Target, Synaptopodin 2-like protein: MGIGDYVCVTIGGGAPWGFRLQGGKEHKQPLQVTKVRKKSKACRAGLCEGDELISINSKPCSELTHSEAMQLIDGSSETLQILIKR

Starting nanobody, numbered sequentially along the chain: EVQLVESGGGLVQAGGSLRLSCVASGILPENSLLAWYRQPPGNERDWVATILIGQPAYADSVKGRFTVSRDNAKNTLYLQMNSLEPEDTATYYCWDFIREIWGQGTLVTVSS

Predicted complex (target, then binder):
């Protein structure tokens, strides 16, 4: 069942967001949150270590290399919308 | 069980427009990530457009020409395709990332 623990996390305030990712299309691994900086925008928005990113600003992560994902994240000006699977 | 059914494909001249529909047989959650993919003849499926909670995203090849939208009351995903080119010829599929289900596809043929 693919309906489990999907959560839409919206982070405001602009980059830097305060989290790190591992994985990506070129590694044939899902994009996953590896670290969330304490008291960061990502931390306050509820992003957690181990969260799998499904989309970034509605762009599917299966279409993104690690660097493309970071460019999209860093390029988001005021709001970053992420669908995650927890 | 949710099923996705695409429609609206057909033969159209280059420069023309088509509107595709993808009707879900059940209620889709508002946090569903819904997408259009296309498979050109003899090729792999390529991502076209995605929508989550009213926010669309597009492949570079279709930006400015295609518009994805969704009508929750009708459980329907739409793809408005304008300024069609022969390279847009493909079978178009809808996809639900959460449920991991594909539609059956609808064929779009763009003649020069």
């Amino acid at each position: 069942m693919g309906i489990g623990d999907y959560v839409c996390v919206t982070i405001g305030g602009g980059a830097p967001w305060g989290f790190r990712l591992q994985g990506g299309k070129e590694h044939k691994q899902p994009l996953q949150v590896t670290k969330v900086r304490k008291k960061s925008k990502a931390c306050r928005a509820g992003l957690c270590e181990g969260d799998e990113l499904i989309s970034i600003n509605s762009k599917p992560c299966s279409e993104l290399t690690h660097s493309e994902a970071m460019q999209l994240i860093d390029g988001s000006s005021e709001t970053l919308q992420i669908l995650i699977k927890r | 069980e949710v099923q996705l059914v695409e429609s609206g494909g057909g033969l159209v001249q280059a420069g023309g427009s088509l509107r595709l529909s993808c009707v879900a047989s059940g209620i889709l959650p508002e946090n569903s990530l819904l997408a259009w993919y296309r498979q050109p003849p003899g090729n792999e499926r390529d991502w076209v457009a995605t929508i989550l909670i009213g926010q669309p995203a597009y492949a570079d090849s279709v930006k400015g020409r295609f518009t994805v939208s969704r009508d929750n009351a009708k459980n329907t995903l739409y793809l408005q395709m304008n300024s069609l080119e022969p390279e847009d010829t493909a079978t178009y599929y809808c996809w639900d990332f959460i449920r991991e289900i594909w539609g059956q596809g609808t064929l779009v043929t763009v003649s020069s």

All structures and outcomes described here are computed predictions, and none comes from an experiment.

What happens when I98D puts an acid into CDR3 of the starting design, our first baseline?

Result: Predicted binding is greatly reduced. The binder's Ile98 rests against the target's Ile3 and Tyr6, whereas the mutant cannot be placed on the target with confidence. A short, charged side chain is probably a poor partner for these largely nonpolar neighbors. The baseline stays.

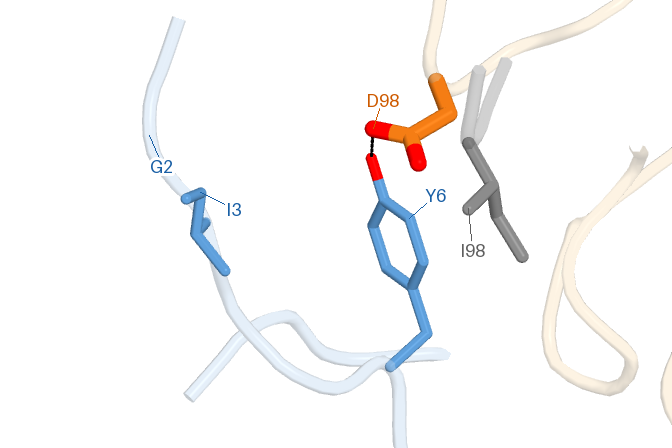
I98D beside the target's Gly2, Ile3 and Tyr6, with the old side chain in gray, the new one in orange and target residues in blue. Only one of the repeated predictions is pictured each time, with dashes for its possible hydrogen bonds; the description keeps to bonds found in a majority of the models.

How does the baseline respond to Q55E+P56K, which adds opposite charges to CDR2?

Result: The predicted effect is negative, and neither replacement is kept. The binder's Gln55 touches the target's Asn57 and makes a backbone hydrogen bond to its Ser58, while binder Pro56 only grazes both. The mutant has no reliable pose, so the effects of the charges and of losing the rigid proline cannot be separated.

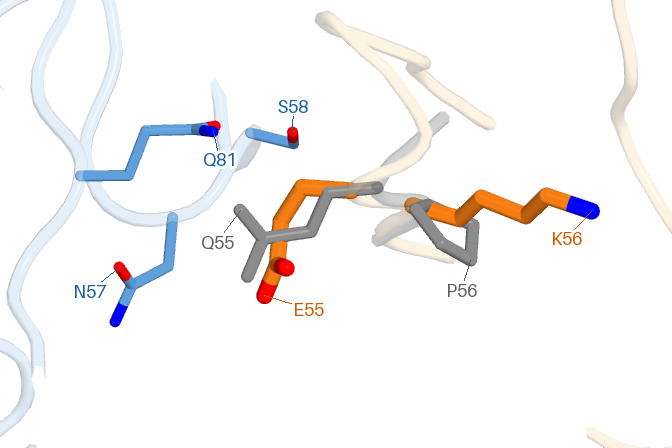
Q55E+P56K with the target's Asn57, Ser58 and Gln81.

What about L52N+I98V, which makes a CDR2 side chain polar and shortens one in CDR3?

Result: This mutant is predicted to bind worse and is dropped. In the baseline, Leu52 lightly brushes the target's Cys8, Ser55, Ser58, Gln81 and Leu83, and Ile98 meets the target's Ile3 and Tyr6. No dependable complex emerges for the mutant. Both replacements remove nonpolar surface, and either could be responsible.

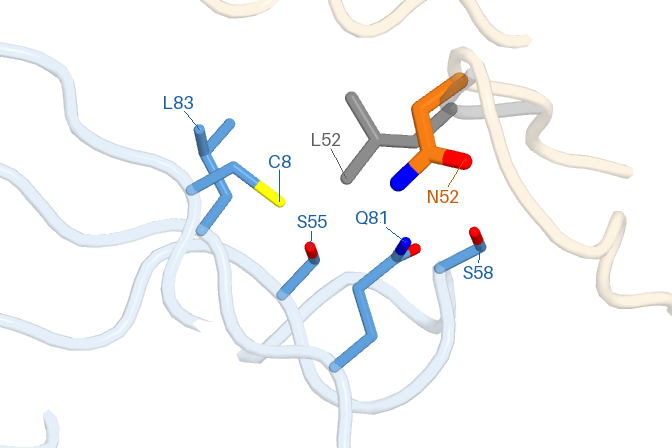
L52N overlaid on the earlier design's pose, near the target's Cys8, Gln81 and Leu83.

What does L52M+I98N do at the same two positions?

Result: Predicted binding is improved, and this mutant becomes the baseline. The binder's Met52 settles against the target's Cys8, Gln81 and Leu83, which leucine hardly reaches, plausibly because methionine is longer and more flexible. Binder Asn98 keeps the contact with target Tyr6 but gives up Ile3.

Other binder residues adjust. Leu33 gains contact with target Ser58, Phe97 makes a backbone hydrogen bond to target Tyr6, and Glu100 forms a salt bridge with target Lys85, while Ile53 leaves target Cys8. Because the replacements arrive together, neither can be credited alone.

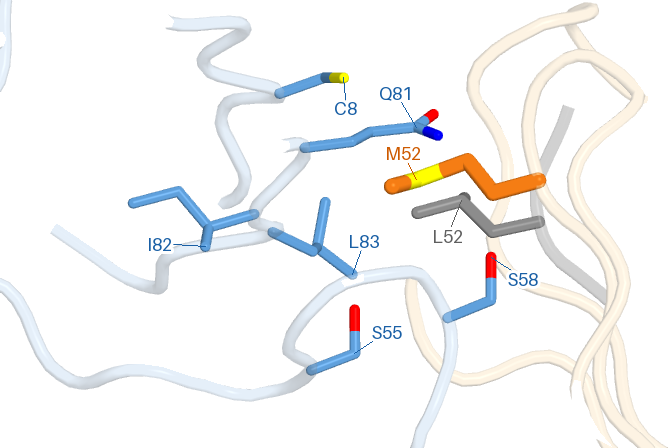
L52M among the target's Cys8, Ser55, Ser58, Gln81, Ile82 and Leu83.

How does a large aromatic side chain fare in CDR3, with N98Y?

Result: It is predicted to be very harmful. The binder's Asn98 lies against the target's Tyr6, and although two tyrosine rings can stack, the mutant finds no convincing position on the target. The ring may not fit where the compact amide does. Asn98 stays.

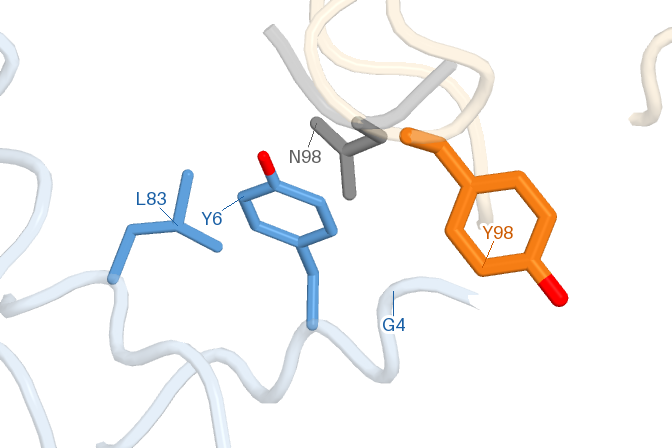
N98Y with the target's Gly4, Tyr6 and Leu83.

And N98D, which keeps nearly the same shape but adds a negative charge?

Result: The predicted effect is strongly negative, so the baseline is retained. The contact between binder Asn98 and target Tyr6 gives way to an uncertain pose. Together with I98D, this suggests that the site tolerates an acid poorly, perhaps because a charge is costly to shield from water.

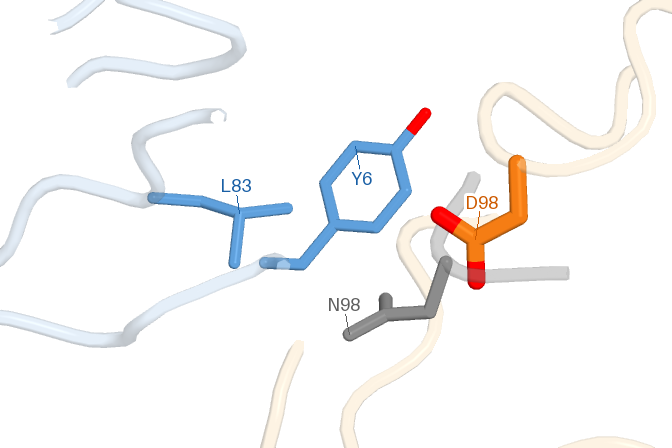
N98D next to the target's Tyr6 and Leu83.

What follows when T50R brings a long, positive side chain into CDR2?

Result: The mutant is predicted to bind much worse and is set aside. The binder's Thr50 sits against the target's Ser58, but with arginine no trustworthy arrangement is found. Crowding against this target loop is a likely cause.

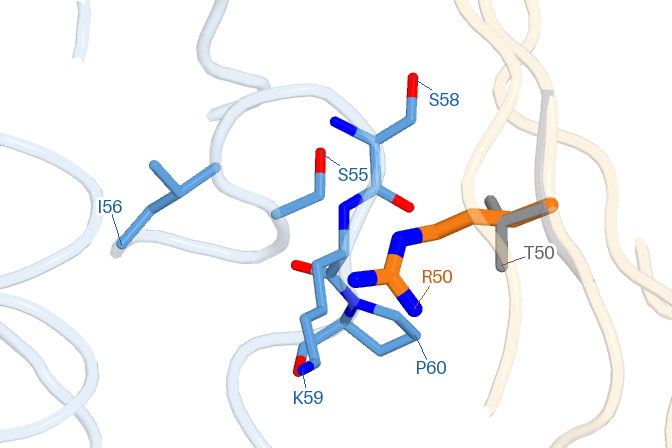
T50R superimposed on the earlier design's pose, with the target's Ser58, Lys59 and Pro60.

What is the effect of enlarging side chains in both CDR2 and CDR3, with A57R+F97W?

Result: Predicted binding is sharply reduced, and both replacements are discarded. Binder Ala57 contacts the target's Ser58 and Lys59. Binder Phe97 leans on the target's Ile54 and Pro60, alongside its backbone hydrogen bond to Tyr6. The mutant's placement is unresolved. Arginine might repel the target's Lys59, or tryptophan might be too bulky, but this pair cannot tell us which.

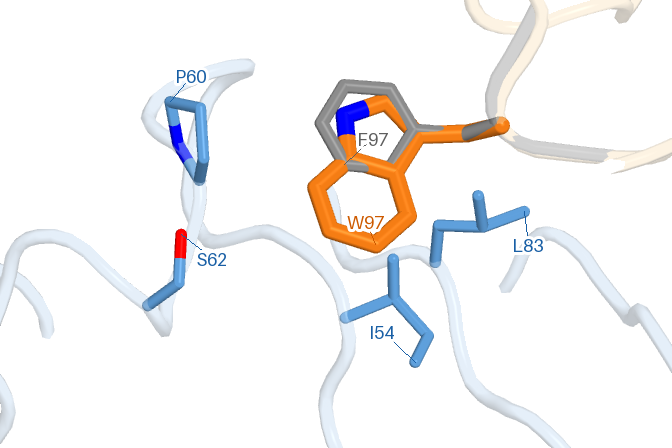
F97W laid onto the earlier design's pose, with the target's Ile54, Pro60, Ser62 and Leu83.

How does I53M fare, exchanging a branched CDR2 side chain for an unbranched one?

Result: It is predicted to be helpful and joins L52M+I98N in the baseline. Both isoleucine and methionine touch the target's Gln81, and the one new contact is elsewhere, where binder Glu100 now rests against target Tyr6. A more flexible side chain may let the interface settle, though the contacts do not clearly explain the gain.

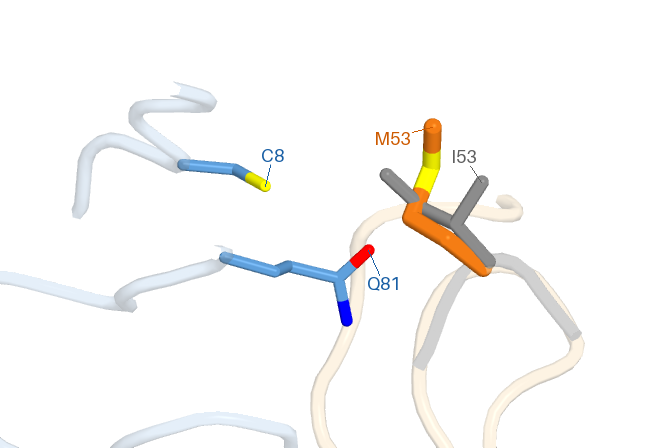
I53M with the target's Cys8 and Gln81.

What if L33R places a charge in CDR1?

Result: The predicted effect is negative and large. The binder's Leu33 covers the target's Ser55, Ser58 and Leu83, and the mutant has no well-defined binding mode. Leucine against leucine is a natural hydrophobic pairing, which a longer, charged side chain probably disrupts. Leu33 is kept.

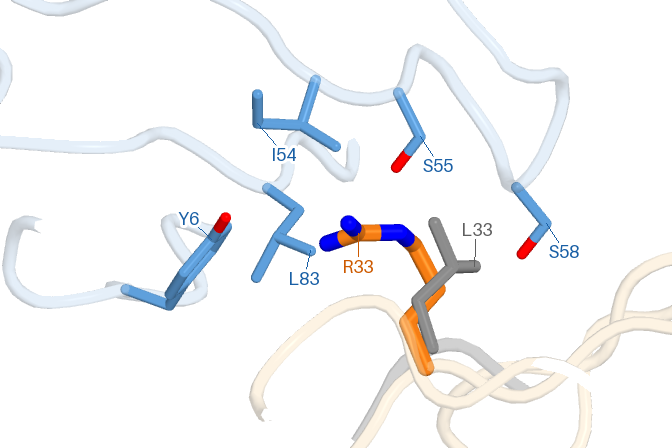
L33R overlaid on the earlier design's pose, near the target's Ser55, Ser58 and Leu83.

How does a smaller polar residue do in CDR3, with N98S?

Result: This mutant is predicted to bind far worse and is not kept. Serine still touches the target's Tyr6, as asparagine does, but binder Leu33 loses target Ser55. Binder Thr50 trades its hydrogen bond to the backbone of target Ser58 for a simple contact, and also loses target Pro60. The residue at binder position 98 may therefore influence how the other loops sit.

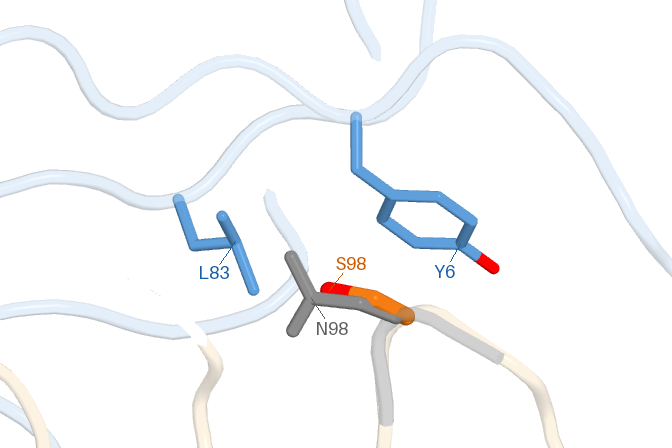
N98S beside the target's Tyr6 and Leu83.

What about trimming that side chain to a methyl group, with N98A?

Result: Predicted binding is again much reduced, and Asn98 remains. Alanine preserves the contact with target Tyr6, but binder Glu100 no longer rests against that ring. Binder Leu33 loses target Ser55, and binder Thr50 shifts its close contact from target Pro60 to Ser58. Merely touching the tyrosine from this position appears to be insufficient.

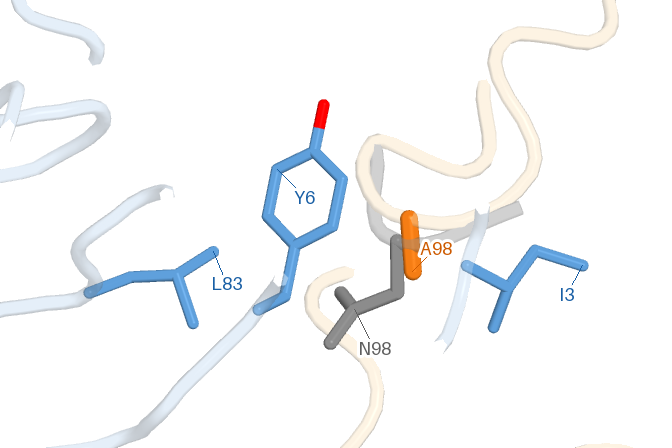
N98A with the target's Ile3, Tyr6 and Leu83.

What does E100D do, keeping a CDR3 charge on a side chain one carbon shorter?

Result: It is predicted to be highly harmful. The binder's Glu100 lies against the target's Tyr6, hydrogen-bonds to it and forms a salt bridge with target Lys85. With aspartate, the complex cannot be modelled reliably. These interactions probably depend on reach as well as charge, and the baseline keeps glutamate.

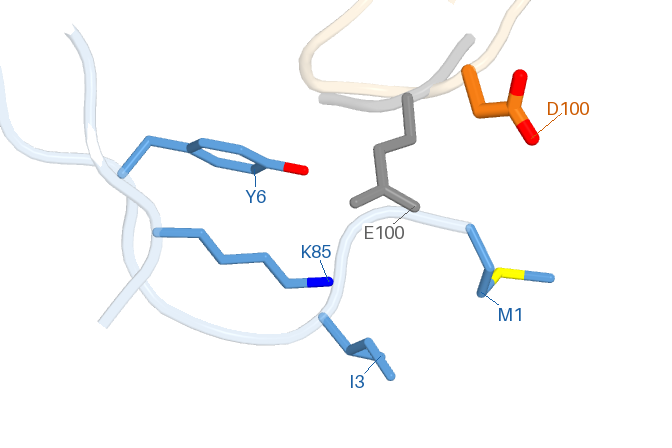
E100D with the target's Met1, Ile3, Tyr6 and Lys85.

How does T50Y fare, carrying a hydroxyl on an aromatic ring in CDR2?

Result: The predicted effect is strongly negative, so threonine stays. In this baseline, Thr50 hydrogen-bonds to the backbone of the target's Ser58 and touches its Pro60. The mutant lacks a credible pose. Tyrosine and arginine differ chemically but are both much larger than threonine, which points to limited room here.

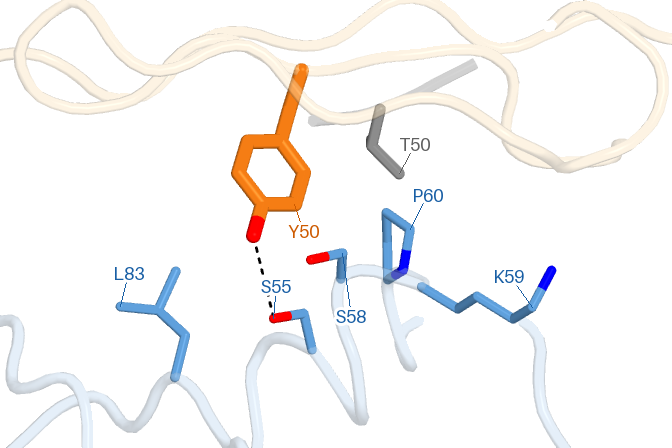
T50Y among the target's Ser55, Ser58, Lys59, Pro60 and Leu83.

What comes of L28I, which moves the branch point of a CDR1 side chain?

Result: The mutant is predicted to bind better, and the baseline becomes L28I+L52M+I53M+I98N. Neither leucine nor isoleucine makes a lasting contact with the target here, and the only contact change is that binder Leu33 loses target Ser55. The contacts do not account for the improvement, although an effect on the shape of CDR1 is possible.

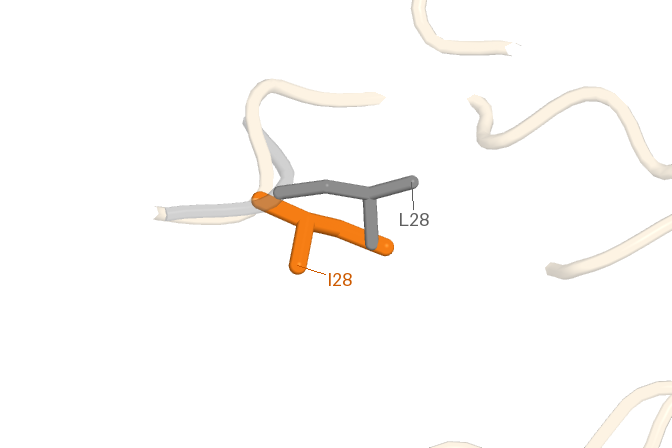
L28I, with no target residue near enough to be drawn.

What happens when A57P constrains the backbone of CDR2?

Result: Predicted binding is greatly reduced, and alanine is retained. The binder's Ala57 nestles against the target's Ser58 and Lys59, whereas the mutant cannot be positioned with any certainty. Proline restricts backbone angles and removes a hydrogen-bond donor, so it may distort this stretch of the binder.

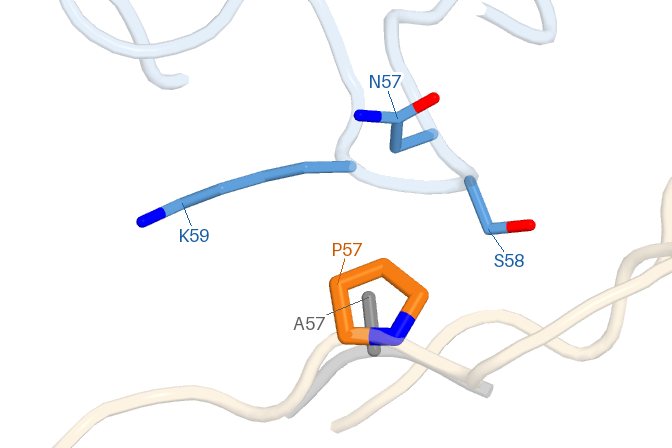
A57P superimposed on the earlier design's pose, with the target's Asn57, Ser58 and Lys59.

How does M52F+E100N do, adding a ring to CDR2 and removing a charge from CDR3?

Result: The pair is predicted to be very harmful and is dropped. Binder Met52 fits against the target's Cys8, Gln81 and Leu83, with a backbone hydrogen bond to Gln81, while binder Glu100 bonds to the target's Tyr6 and Lys85. The mutant yields no reliable complex. Asparagine cannot form a salt bridge, and a rigid ring may fit less well than methionine, but their shares in the loss are unknown.

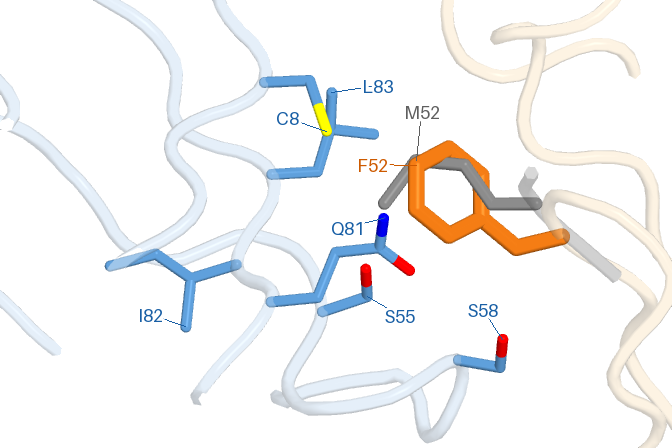
M52F near the target's Cys8, Gln81 and Leu83.

What about N98F, an aromatic replacement without tyrosine's hydroxyl?

Result: This mutant is predicted to bind much worse, so Asn98 is kept. Phenylalanine maintains the contact with target Tyr6, but binder Asn31 loses target Cys8, and binder Met53 loses target Gln81. As with serine and alanine, the local contact survives while others disappear, suggesting a shift in how the binder is seated.

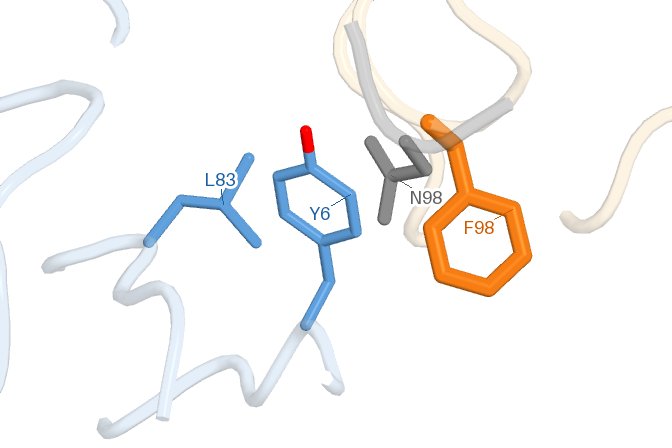
N98F beside the target's Tyr6 and Leu83.

How does E100D behave now that the baseline includes L28I?

Result: Its predicted effect is again strongly negative, and the baseline stands. This time the mutant can be placed, and its Asp100 makes no persistent target contact, losing glutamate's hydrogen bond to target Tyr6 and salt bridge with target Lys85. The binder's Asn31 and Met52 also lose target Cys8, although its Leu33 regains target Ser55. This supports the idea that aspartate is too short.

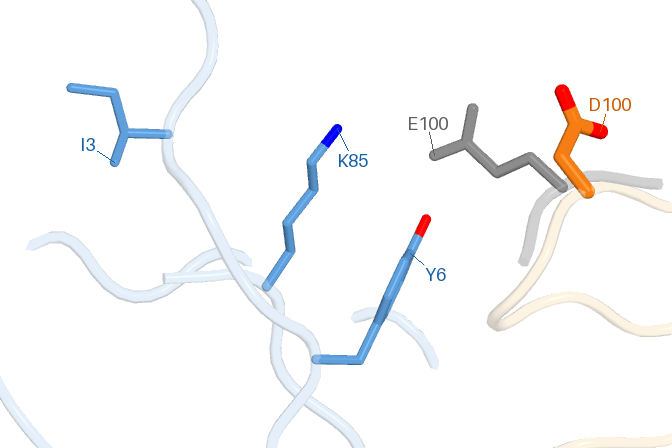
E100D with the target's Ile3, Tyr6 and Lys85.

The best design overall is L28I+L52M+I53M+I98N, which has a confidently modelled interface and is predicted to bind far better than the starting nanobody.

Its sequence: EVQLVESGGGLVQAGGSLRLSCVASGIIPENSLLAWYRQPPGNERDWVATIMMGQPAYADSVKGRFTVSRDNAKNTLYLQMNSLEPEDTATYYCWDFNREIWGQGTLVTVSS

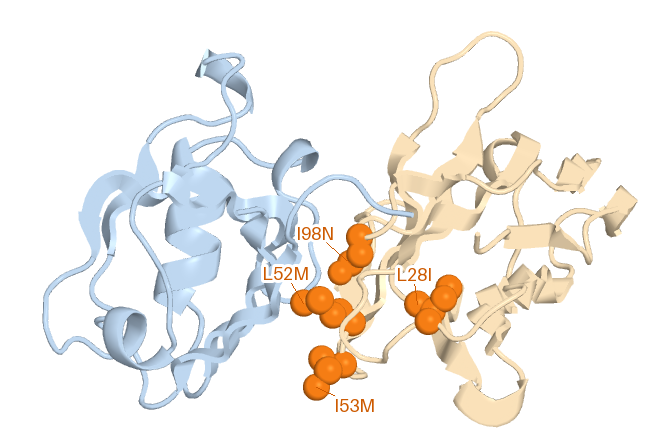
The whole final complex, with the target in pale blue, the binder in pale orange and the side chains that differ from the start as orange spheres.

What, then, does this target want from a binder? Around the target's Cys8, Gln81 and Leu83, the predictions favor mostly nonpolar side chains: the binder's flexible Met52 and Met53, together with Leu33 and, beside Cys8, the polar Asn31. Along the target loop from Asn57 to Pro60, they favor keeping the binder's small Thr50 and Ala57, with Thr50 and Gln55 supplying hydrogen bonds. Aromatic residues flank that loop, with binder Trp47 against target Lys59, Pro60 and Glu63, and binder Phe97 against target Ile54 and Pro60.

At the target's Tyr6 and Lys85, the predictions favor an acid with the reach of glutamate at binder position 100. Once Met52 is present, they prefer the neutral amide of Asn98 to every smaller, aromatic or acidic alternative tried there. Away from the interface, they prefer isoleucine to leucine at binder position 28.

In the binder, the predictions argue against bulky residues at position 50, arginine at 33, proline at 57, aspartate at 98 and a shorter acid at 100. The pairs Q55E+P56K, L52N+I98V, A57R+F97W and M52F+E100N are also disfavored, though their replacements are not tested individually.